# Side-chain replacements in a nanobody modelled against a Clostridium hydrolase

The target, a hydrolase sequence from Clostridium: MYKLSNLSTNSLKISKDEKLDLEVFLHSKRVASYVKKIAEVMNLSSKQSNNLVLLALNHDIGKARIPSSILNKKGELSCSEFEIVKEHTQFGADILGEYGYCLEICNIVKFHHENFDGSGYYGLEGKSIPMAARILRIADVYEALTSDRCYRKAYTREAALEIMQKEKNIYDPKILELFIKSIYKNYLNLQLCI

The starting binder, a nanobody of 119 residues: QVQLQESGGGLVQSGGSLRLSCAASRNLYGTLEMGWYRQAPGNQRELVASIDPIDETEYVDSVKGRFTISRDIAENTVYLQMNSLNPEDTAVYYCKGVQLISRFYMKYWGKGTQVTVSS

Computed backbone of the complex, before any changes:
């Protein structure tokens, strides 16, 4: 039986062993919080929710094997550098495999940059993409849009969701709808407590 | 590798109109800023118009009210409608795309299309 605290502790151990940049790990923790909220709206079991949180915490572990000269650049990548950065998906799957995670878990991390219309890194499309990878993709993009960058301020919640809806073909449409609901539910609950 | 292809340039009389198109060779998913730049002989490339992921636009002052940037995300195409052209608008027009990838971005440039406005 997995507890949430055990999942976070194990992910931190892997991150430290691989000497993962702290910012990458903190990004992954924020993605995990979004994934947990969508799991609640989807009425997923505790086991399913814990697995999604595990996947979110570890989805970018492969960045530990990207040269720091590339990973730490202040925004612009060349085409060749981007091809190197794409390898974090395979490296992440490899790292989790070395730590004894099953192939299903490793493949979800491998495919977390797949787009629903088949335009992603490996060209998987639709429901051939593992459901957890489709959930991770949405949460990962939302976190990226709502985080500051050296070349761009974070978008507001509303602007980020508008951008994602304008590009809705690359997201699982049901999961995107539920994600938007999960963001609204969290905001409404906060207002009720005040 | 994404390629940007401009079309719609050519020779036009002063006061005329042209519509430039910029097609991407594959879908540019992610938050993508698109723009048009121009370069007259002997000058540096300058921004003409840009459109951001939330469809907010920016124009250089000399084209405001005459030029309109728009995009069709489904067709992976950006347009520049150029009205009331004058000889000072003569330049090579370049399409630029900025694809946002996590905490990084990549820039893409088209090869350019010539616009010549005769008096």
């Amino acid at each position: 039986m997995y507890k949430l605290s055990n999942l976070s502790t194990n992910s931190l151990k892997i991150s430290k062993d691989e000497k993962l940049d702290l910012e990458v790990f903190l990004h992954s923790k924020r993605v995990a919080s979004y994934v947990k909220k969508i799991a609640e709206v989807m009425n997923l079991s505790s086991k399913q929710s814990n697995n999604l949180v595990l996947l979110a915490l570890n989805h970018d572990i492969g960045k530990a094997r990207i040269p720091s000269s590339i990973l730490n650049k202040k925004g612009e990548l060349s085409c060749s550098e981007f091809e190197i950065v794409k390898e974090h998906t395979q490296f992440g799957a490899d790292i989790l495999g070395e730590y004894g995670y099953c192939l299903e878990i490793c493949n979800i991390v491998k495919f977390h940059h797949e787009n629903f219309d088949g335009s992603g890194y490996y060209g998987l499309e639709g429901k051939s993409i593992p459901m957890a990878a489709r959930i991770l993709r949405i949460a990962d993009v939302y976190e990226a849009l709502t985080s500051d960058r050296c070349y761009r301020k974070a978008y507001t919640r509303e602007a980020a969701l508008e951008i994602m809806q304008k590009e809705k073909n690359i997201y699982d449409p049901k999961i995107l709808e539920l994600f938007i609901k999960s963001i609204y539910k969290n905001y409404l609950n906060l207002q009720l407590c005040i | 590798q994404v390629q940007l292809q401009e079309s719609g340039g050519g020779l036009v009389q002063s006061g005329g109109s042209l519509r430039l198109s910029c097609a991407a060779s594959r879908n540019l998913y992610g938050t993508l800023e698109m723009g048009w730049y121009r370069q007259a002989p002997g000058n540096q490339r300058e921004l003409v118009a840009s459109i951001d992921p939330i469809d907010e636009t920016e124009y250089v002052d000399s084209v405001k009210g005459r030029f309109t940037i728009s995009r069709d995300i489904a067709e992976n195409t950006v347009y520049l409608q150029m009205n009331s052209l004058n000889p000072e608008d003569t330049a090579v027009y370049y399409c630029k795309g900025v694809q946002l990838i996590s905490r990084f971005y990549m820039k893409y440039w088209g090869k350019g299309t010539q616009v010549t406005v005769s008096s």

The starting design lays its third binding loop, CDR3, across the target's Leu71, Gly75 to Leu77, Cys79, Phe82, Arg149 and Tyr151. CDR1 touches the target's Ser119, Leu145 and Ile163, while CDR2 meets a target helix at Ile163 and Lys166. Residues are numbered sequentially along each chain, without an antibody numbering scheme.

All structures and outcomes are computed rather than measured, with each effect obtained by comparing predicted interfaces. Every trial makes one replacement in the incumbent, the best design up to that point.

## Trial 1. Arg103Pro

Arg103Pro in CDR3 is predicted to compromise binding severely. The arginine side chain hydrogen-bonds to the backbone of the target's Leu71 and lies against its Arg149, whereas the variant has no reliable placement on the target. Proline has neither the reach nor a hydrogen-bond donor, and it restricts the backbone, any of which could account for the loss. Arg103 stays.

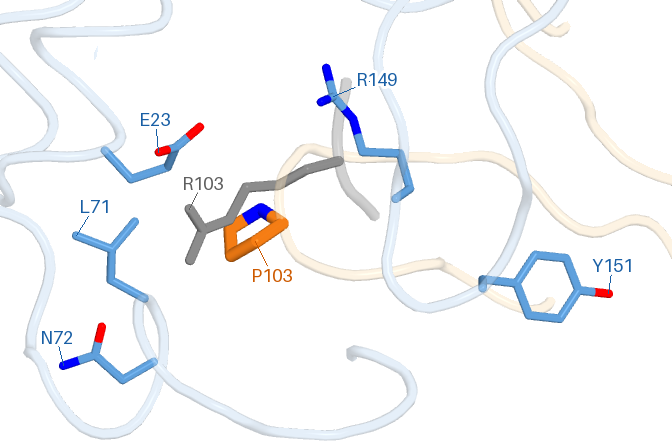
Arg103Pro near the target's Leu71, Arg149 and Tyr151, with the old side chain in gray, the new one in orange and target residues in blue. Here and below, any dashes link polar atoms that lie close in one sampled model; the description keeps to bonds found in a majority of the models.

## Trial 2. Met106Val

With Met106Val, binding is expected to fall far below that of the incumbent. This CDR3 methionine rests on a largely nonpolar patch formed by the target's Leu77, Cys79 and Phe82. The valine variant cannot be positioned with confidence, but a short, branched side chain plausibly fails to span a surface that flexible methionine covers. The replacement is dropped.

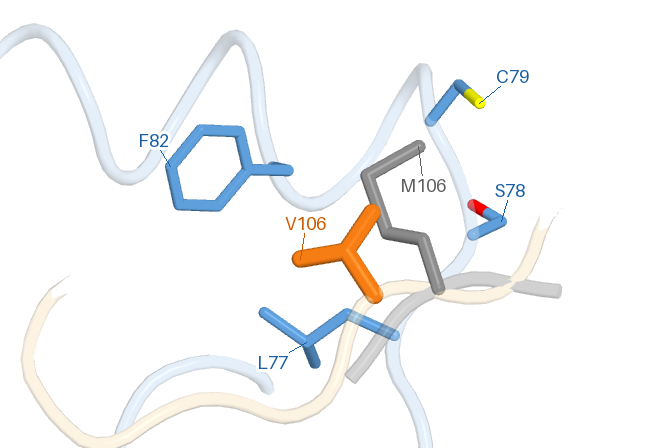
Met106Val beside the target's Leu77, Cys79 and Phe82.

## Trial 3. Ile101Val

The predicted binding verdict for Ile101Val is much worse. Ile101 in CDR3 contacts the aromatic ring of the target's Phe82, and the variant yields no dependable bound structure. Valine is only one carbon smaller, so the fit may depend on that extra reach, although a single contact hardly explains so large an effect. The incumbent keeps isoleucine.

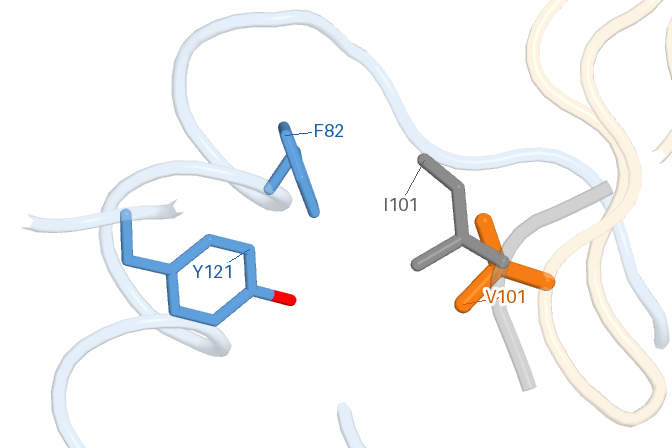
Ile101Val, with the variant laid onto the earlier design's pose, near the target's Phe82 and Tyr121.

## Trial 4. Leu28Trp

In the models, Leu28Trp appears to boost binding. Neither leucine nor tryptophan makes a persistent target contact from this CDR1 position, and the differences lie elsewhere. The binder's Leu100 shifts from the target's Tyr151 to Leu145, and the backbone of the binder's Arg103 gains a hydrogen bond to Tyr151. The binder's Thr31 loses contact with the target's Ile163.

The larger ring may alter how the binding loops settle, but the contacts do not establish a cause. This variant becomes the incumbent.

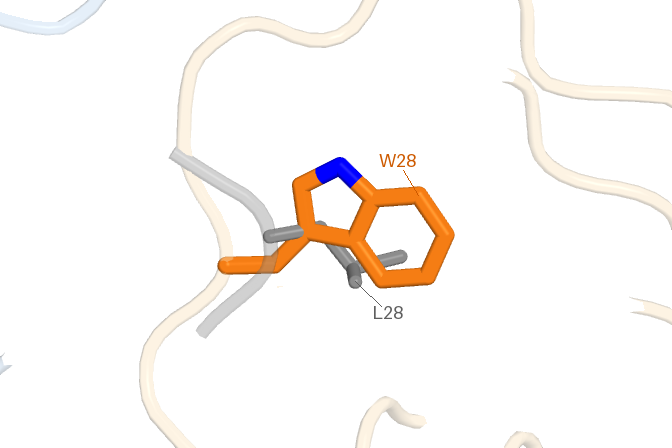
Leu28Trp, with no target residue close enough to be drawn.

## Trial 5. Arg103Lys

Once Arg103Lys is introduced, binding is expected to decrease relative to the incumbent. Lysine preserves the positive charge, the hydrogen bond to the backbone of the target's Leu71 and the contact with Arg149, and it adds packing against Leu71. However, the bond from this position's backbone to the target's Tyr151 disappears, as does one from the backbone of the binder's Gly30 to the target's Glu167.

The binder's Leu100 returns from Leu145 to Tyr151, and its Ser102 gains a backbone hydrogen bond to Arg149. Together with the proline result, this suggests that a long hydrogen-bond donor suits the position, with arginine's broad, flat tip fitting better than lysine's amine. Arg103 is retained.

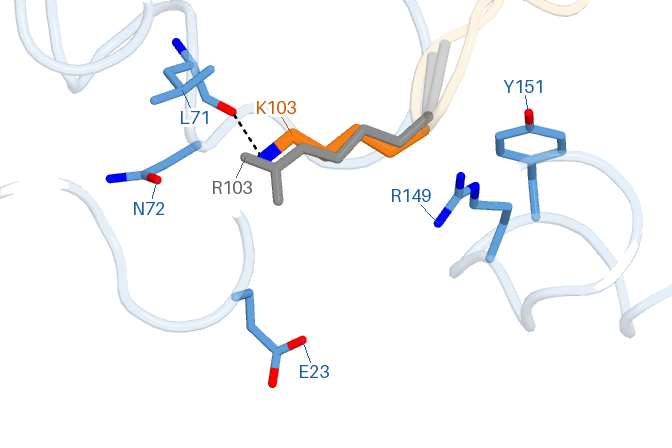
Arg103Lys near the target's Leu71, Arg149 and Tyr151.

## Trial 6. Lys107Pro

For Lys107Pro, the computed verdict is a large loss of binding. In the incumbent, this CDR3 lysine lies against the target's Glu76, while the variant's binding geometry is uncertain. Proline removes a positive charge beside an acidic residue and may also distort the neighbouring stretch of CDR3. It is not carried forward.

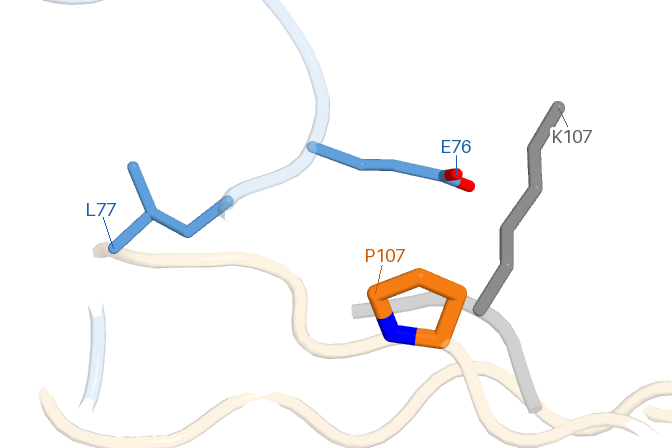
Lys107Pro next to the target's Glu76 and Leu77.

## Trial 7. Tyr105Arg

Tyr105Arg appears to weaken modelled binding sharply. Tyr105 in CDR3 forms backbone-to-backbone hydrogen bonds with the target's Gly75 and Leu77, and it packs against Gly75, Glu76 and Tyr151. No trustworthy complex emerges with arginine. The flat, rigid ring may help hold the two backbones in register in a way that a flexible side chain cannot. Tyrosine remains.

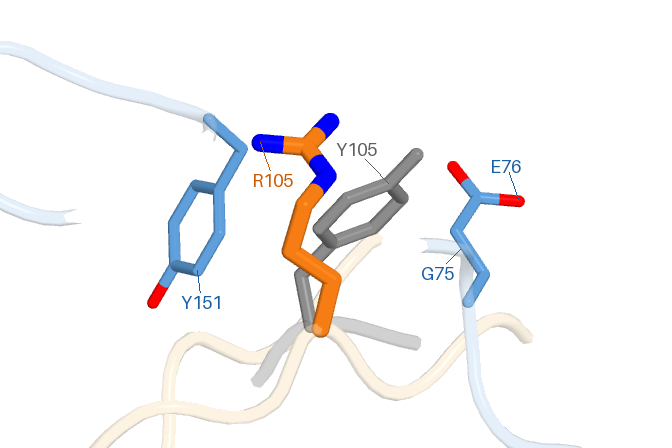
Tyr105Arg among the target's Gly75, Glu76 and Tyr151.

## Trial 8. Met106Val

When Met106Val is applied to the Trp28 incumbent, binding is again expected to drop steeply. This time the contacts can be read: valine still touches the target's Phe82 but misses Leu77 and Cys79, which supports the idea that it is too short.

Elsewhere, the binder's Gln1 leaves Cys79 and its Phe104 leaves Gly75. Its Arg103 loses the backbone bond to Tyr151 and approaches the target's like-charged Lys63. New binder-to-target contacts, a Lys96–Glu76 salt bridge and Leu100–Ala144 packing, evidently do not compensate. Met106 is kept.

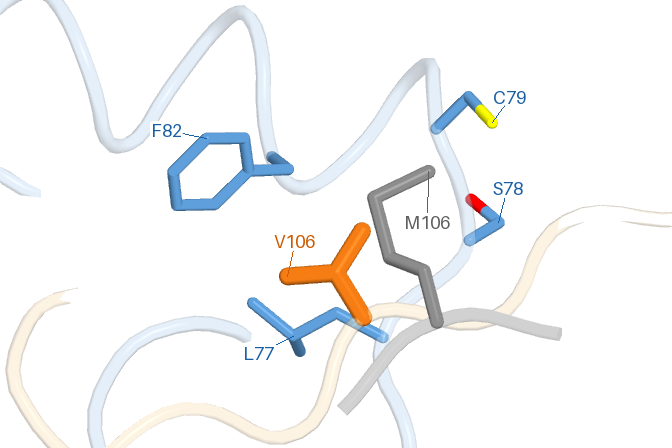
Met106Val with the target's Leu77, Ser78, Cys79 and Phe82.

## Trial 9. Phe104Ile

Predicted binding for Phe104Ile is judged far worse. The CDR3 phenylalanine nestles among the target's Leu71, Lys73, Gly75 and Leu77, with its backbone hydrogen-bonded to Tyr151. The isoleucine variant has no well-defined position on the target. Since both residues are hydrophobic, this recess probably needs the size and flat shape of the ring as well. The incumbent is unchanged.

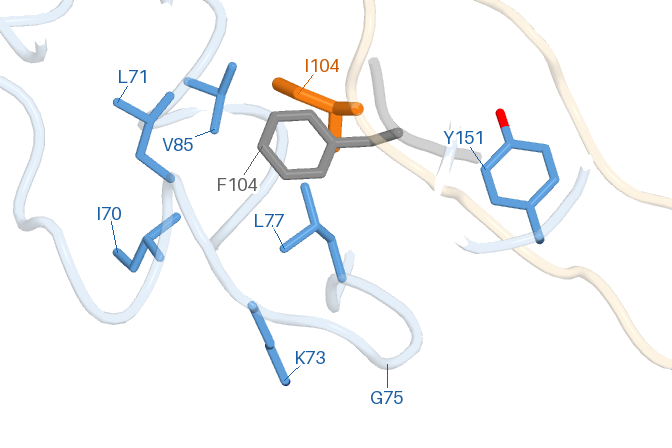
Phe104Ile surrounded by the target's Leu71, Lys73, Gly75, Leu77, Val85 and Tyr151.

## Trial 10. Gly30Asp

According to the predictions, Gly30Asp greatly impairs binding. The backbone of this CDR1 glycine hydrogen-bonds to the target's Glu167, and the variant cannot be placed reliably. Aspartate would bring a negative charge close to that glutamate and add bulk where there was no side chain. Repulsion, crowding or lost backbone freedom could each contribute. Gly30 stays.

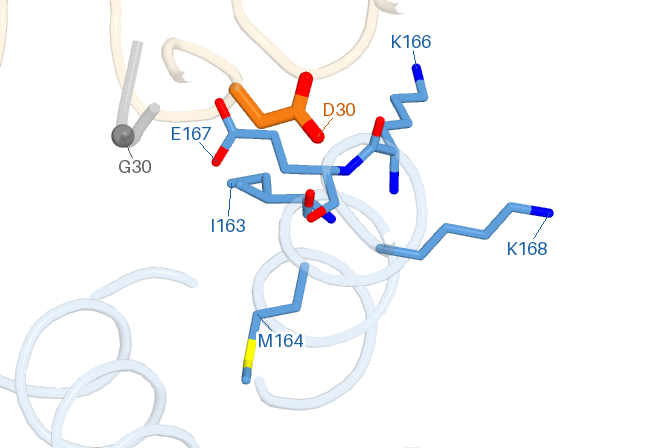
Gly30Asp, with the variant laid onto the earlier design's pose, beside the target's Ile163, Lys166 and Glu167.

## Trial 11. Pro53Val

With Pro53Val in place, binding is expected to decline markedly. Pro53 in CDR2 sits against Ile163 on the target helix, whereas the variant gives no credible bound arrangement. Valine could in principle supply a similar nonpolar contact, so proline's contribution may lie in fixing the shape of the loop. The replacement is set aside.

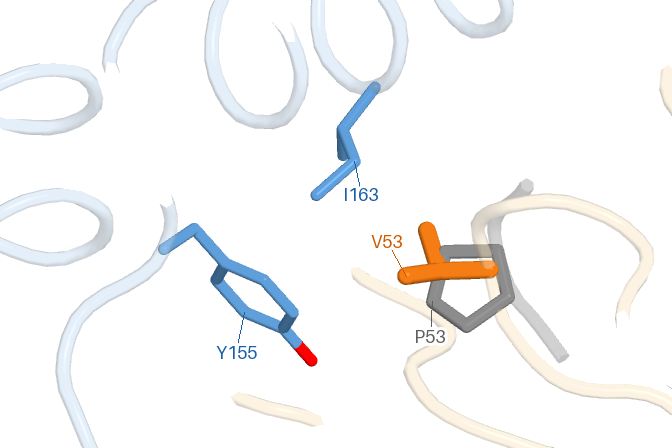
Pro53Val near the target's Tyr155 and Ile163.

## Trial 12. Ile54Leu

The modelled binding verdict for Ile54Leu is an improvement. At this CDR2 position, isoleucine touches only the target's Ile163, while leucine contacts Ala159, Glu162 and Ile163. The two residues have the same size, but leucine branches farther from the backbone, which seems to let it cover adjacent turns of the helix. The binder's Leu100 also moves from the target's Leu145 to Tyr151. The new incumbent carries Leu28Trp/Ile54Leu.

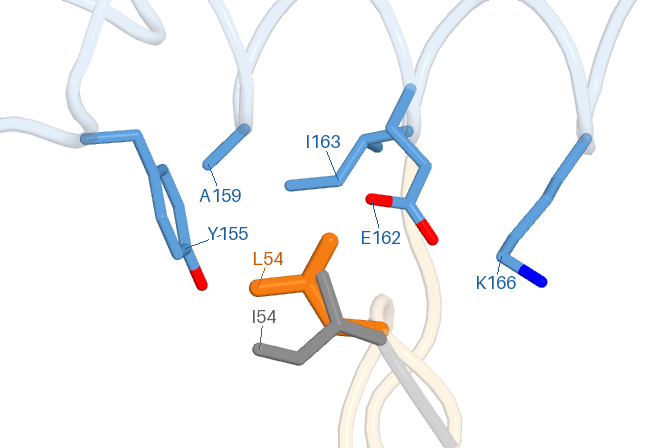
Ile54Leu alongside the target's Ala159, Glu162, Ile163 and Lys166.

## Trial 13. Lys107Pro

On the Leu28Trp/Ile54Leu background, Lys107Pro is predicted to compromise binding heavily. Here the lysine both packs against the target's Glu76 and forms a salt bridge with it, and the proline variant again lacks a convincing placement. Proline fares as poorly in trial 6, where the incumbent shows no such bridge, so lost packing or backbone strain may matter alongside charge. Lys107 is retained.

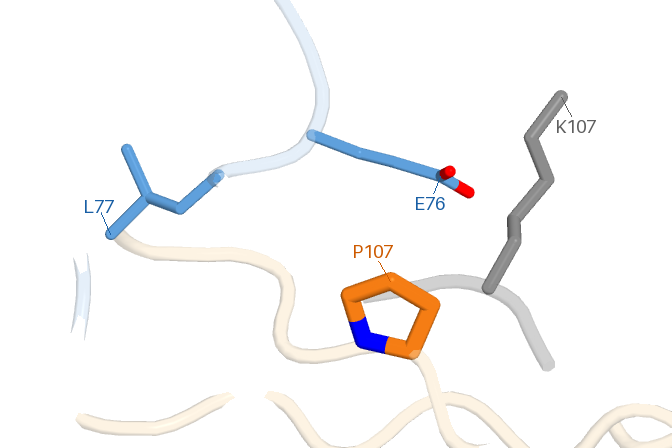
Lys107Pro beside the target's Glu76 and Leu77.

## Trial 14. Tyr105Arg

Once Tyr105Arg is made in this incumbent, binding is expected to decrease substantially. Arginine keeps the contacts with the target's Glu76 and Tyr151 and the backbone bond to Leu77, and it adds a salt bridge to Glu76. It loses both the packing and the backbone bond at Gly75.

The binder's Phe104 also loses its backbone bond to Tyr151, while its Ile101 picks up the target's Tyr121. Consistent with trial 7, close fit against the target loop appears to be worth more here than an extra charge pair. Tyr105 stays.

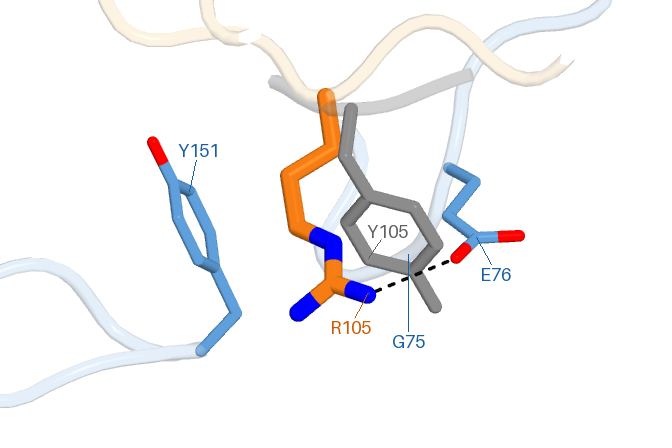
Tyr105Arg against the target's Gly75, Glu76 and Tyr151.

## Trial 15. Leu100Glu

For Leu100Glu, the predicted binding verdict is a large improvement. The CDR3 leucine only packs against the target's Tyr151. Glutamate keeps that contact, adds a hydrogen bond to the same tyrosine and forms a salt bridge with the target's Arg152. Leucine's shifting partners in earlier trials suggest a loose fit, whereas a carboxylate has specific polar partners here.

The binder's Tyr108 gains contact with the target's Cys79 as its Met106 gives that contact up. Also lost are the packing of the binder's Asn27 against Ser119 and the backbone bond from its Phe104 to Tyr151, so neither seems essential. Glu100 joins the incumbent.

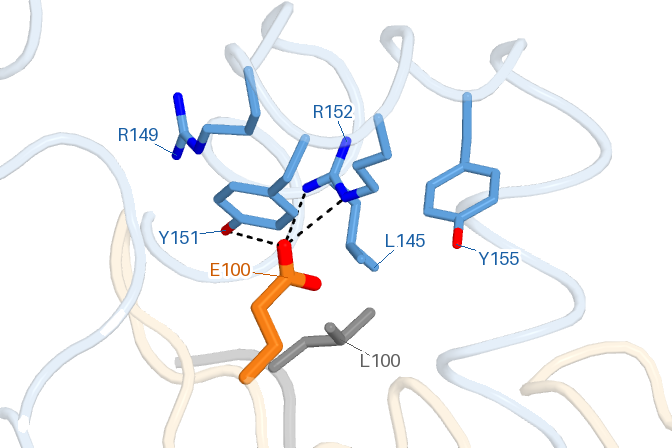
Leu100Glu near the target's Arg149, Tyr151 and Arg152.

## Trial 16. Asp55Glu

In the models, Asp55Glu appears to be roughly neutral for binding. The CDR2 aspartate forms a salt bridge with the target's Lys166, and glutamate preserves it while adding some packing against the same residue. The flexible lysine can presumably accommodate either length of acid. With no clear advantage to the change, Asp55 is kept.

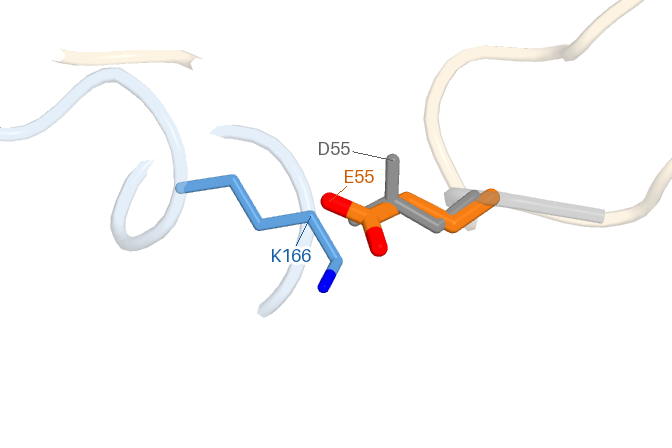
Asp55Glu beside the target's Lys166.

## The final design

The best design is Leu28Trp/Ile54Leu/Leu100Glu. It is predicted to bind far better than the starting nanobody, and its interface is modelled with confidence.

Its sequence: QVQLQESGGGLVQSGGSLRLSCAASRNWYGTLEMGWYRQAPGNQRELVASIDPLDETEYVDSVKGRFTISRDIAENTVYLQMNSLNPEDTAVYYCKGVQEISRFYMKYWGKGTQVTVSS

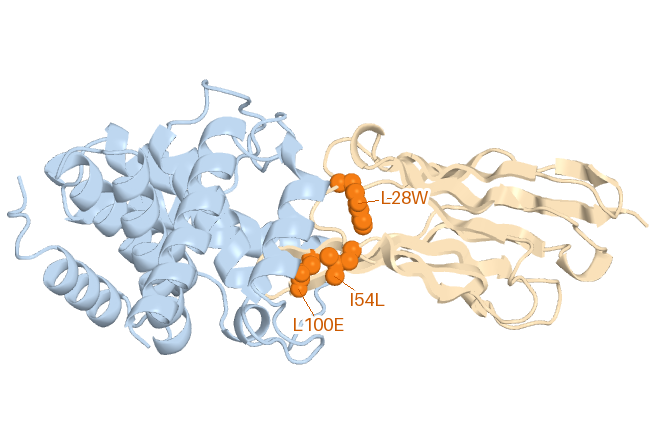
The whole final complex, with the target in pale blue, the binder in pale orange and the side chains that differ from the start as orange spheres.

## What the predictions favor at this site

CDR3 carries much of the interface. The predictions favor an acid at binder position 100, facing the target's Tyr151 and Arg152, and arginine at 103, reaching the backbone of Leu71. They favor aromatic rings at 104, among the target's Leu71, Leu77 and Val85, and at 105, along the Gly75–Leu77 loop. Nonpolar side chains with enough reach, isoleucine at 101 and methionine at 106, cover the target's Phe82, and lysine at 107 pairs with its Glu76.

Along the target helix, the models prefer the binder's Pro53 against Ile163, Leu54 across Ala159, Glu162 and Ile163, and either acid at 55 opposite Lys166. Glycine at binder position 30 lets the backbone meet the target's Glu167. Tryptophan at 28 is favored despite making no lasting contact of its own.

The predictions argue against valine at binder positions 53, 101 and 106, proline at 103 and 107, and aspartate at 30. They also disfavor giving up the ring at 104 or 105, even for a new salt bridge at 105, and treating lysine as an equivalent of arginine at 103.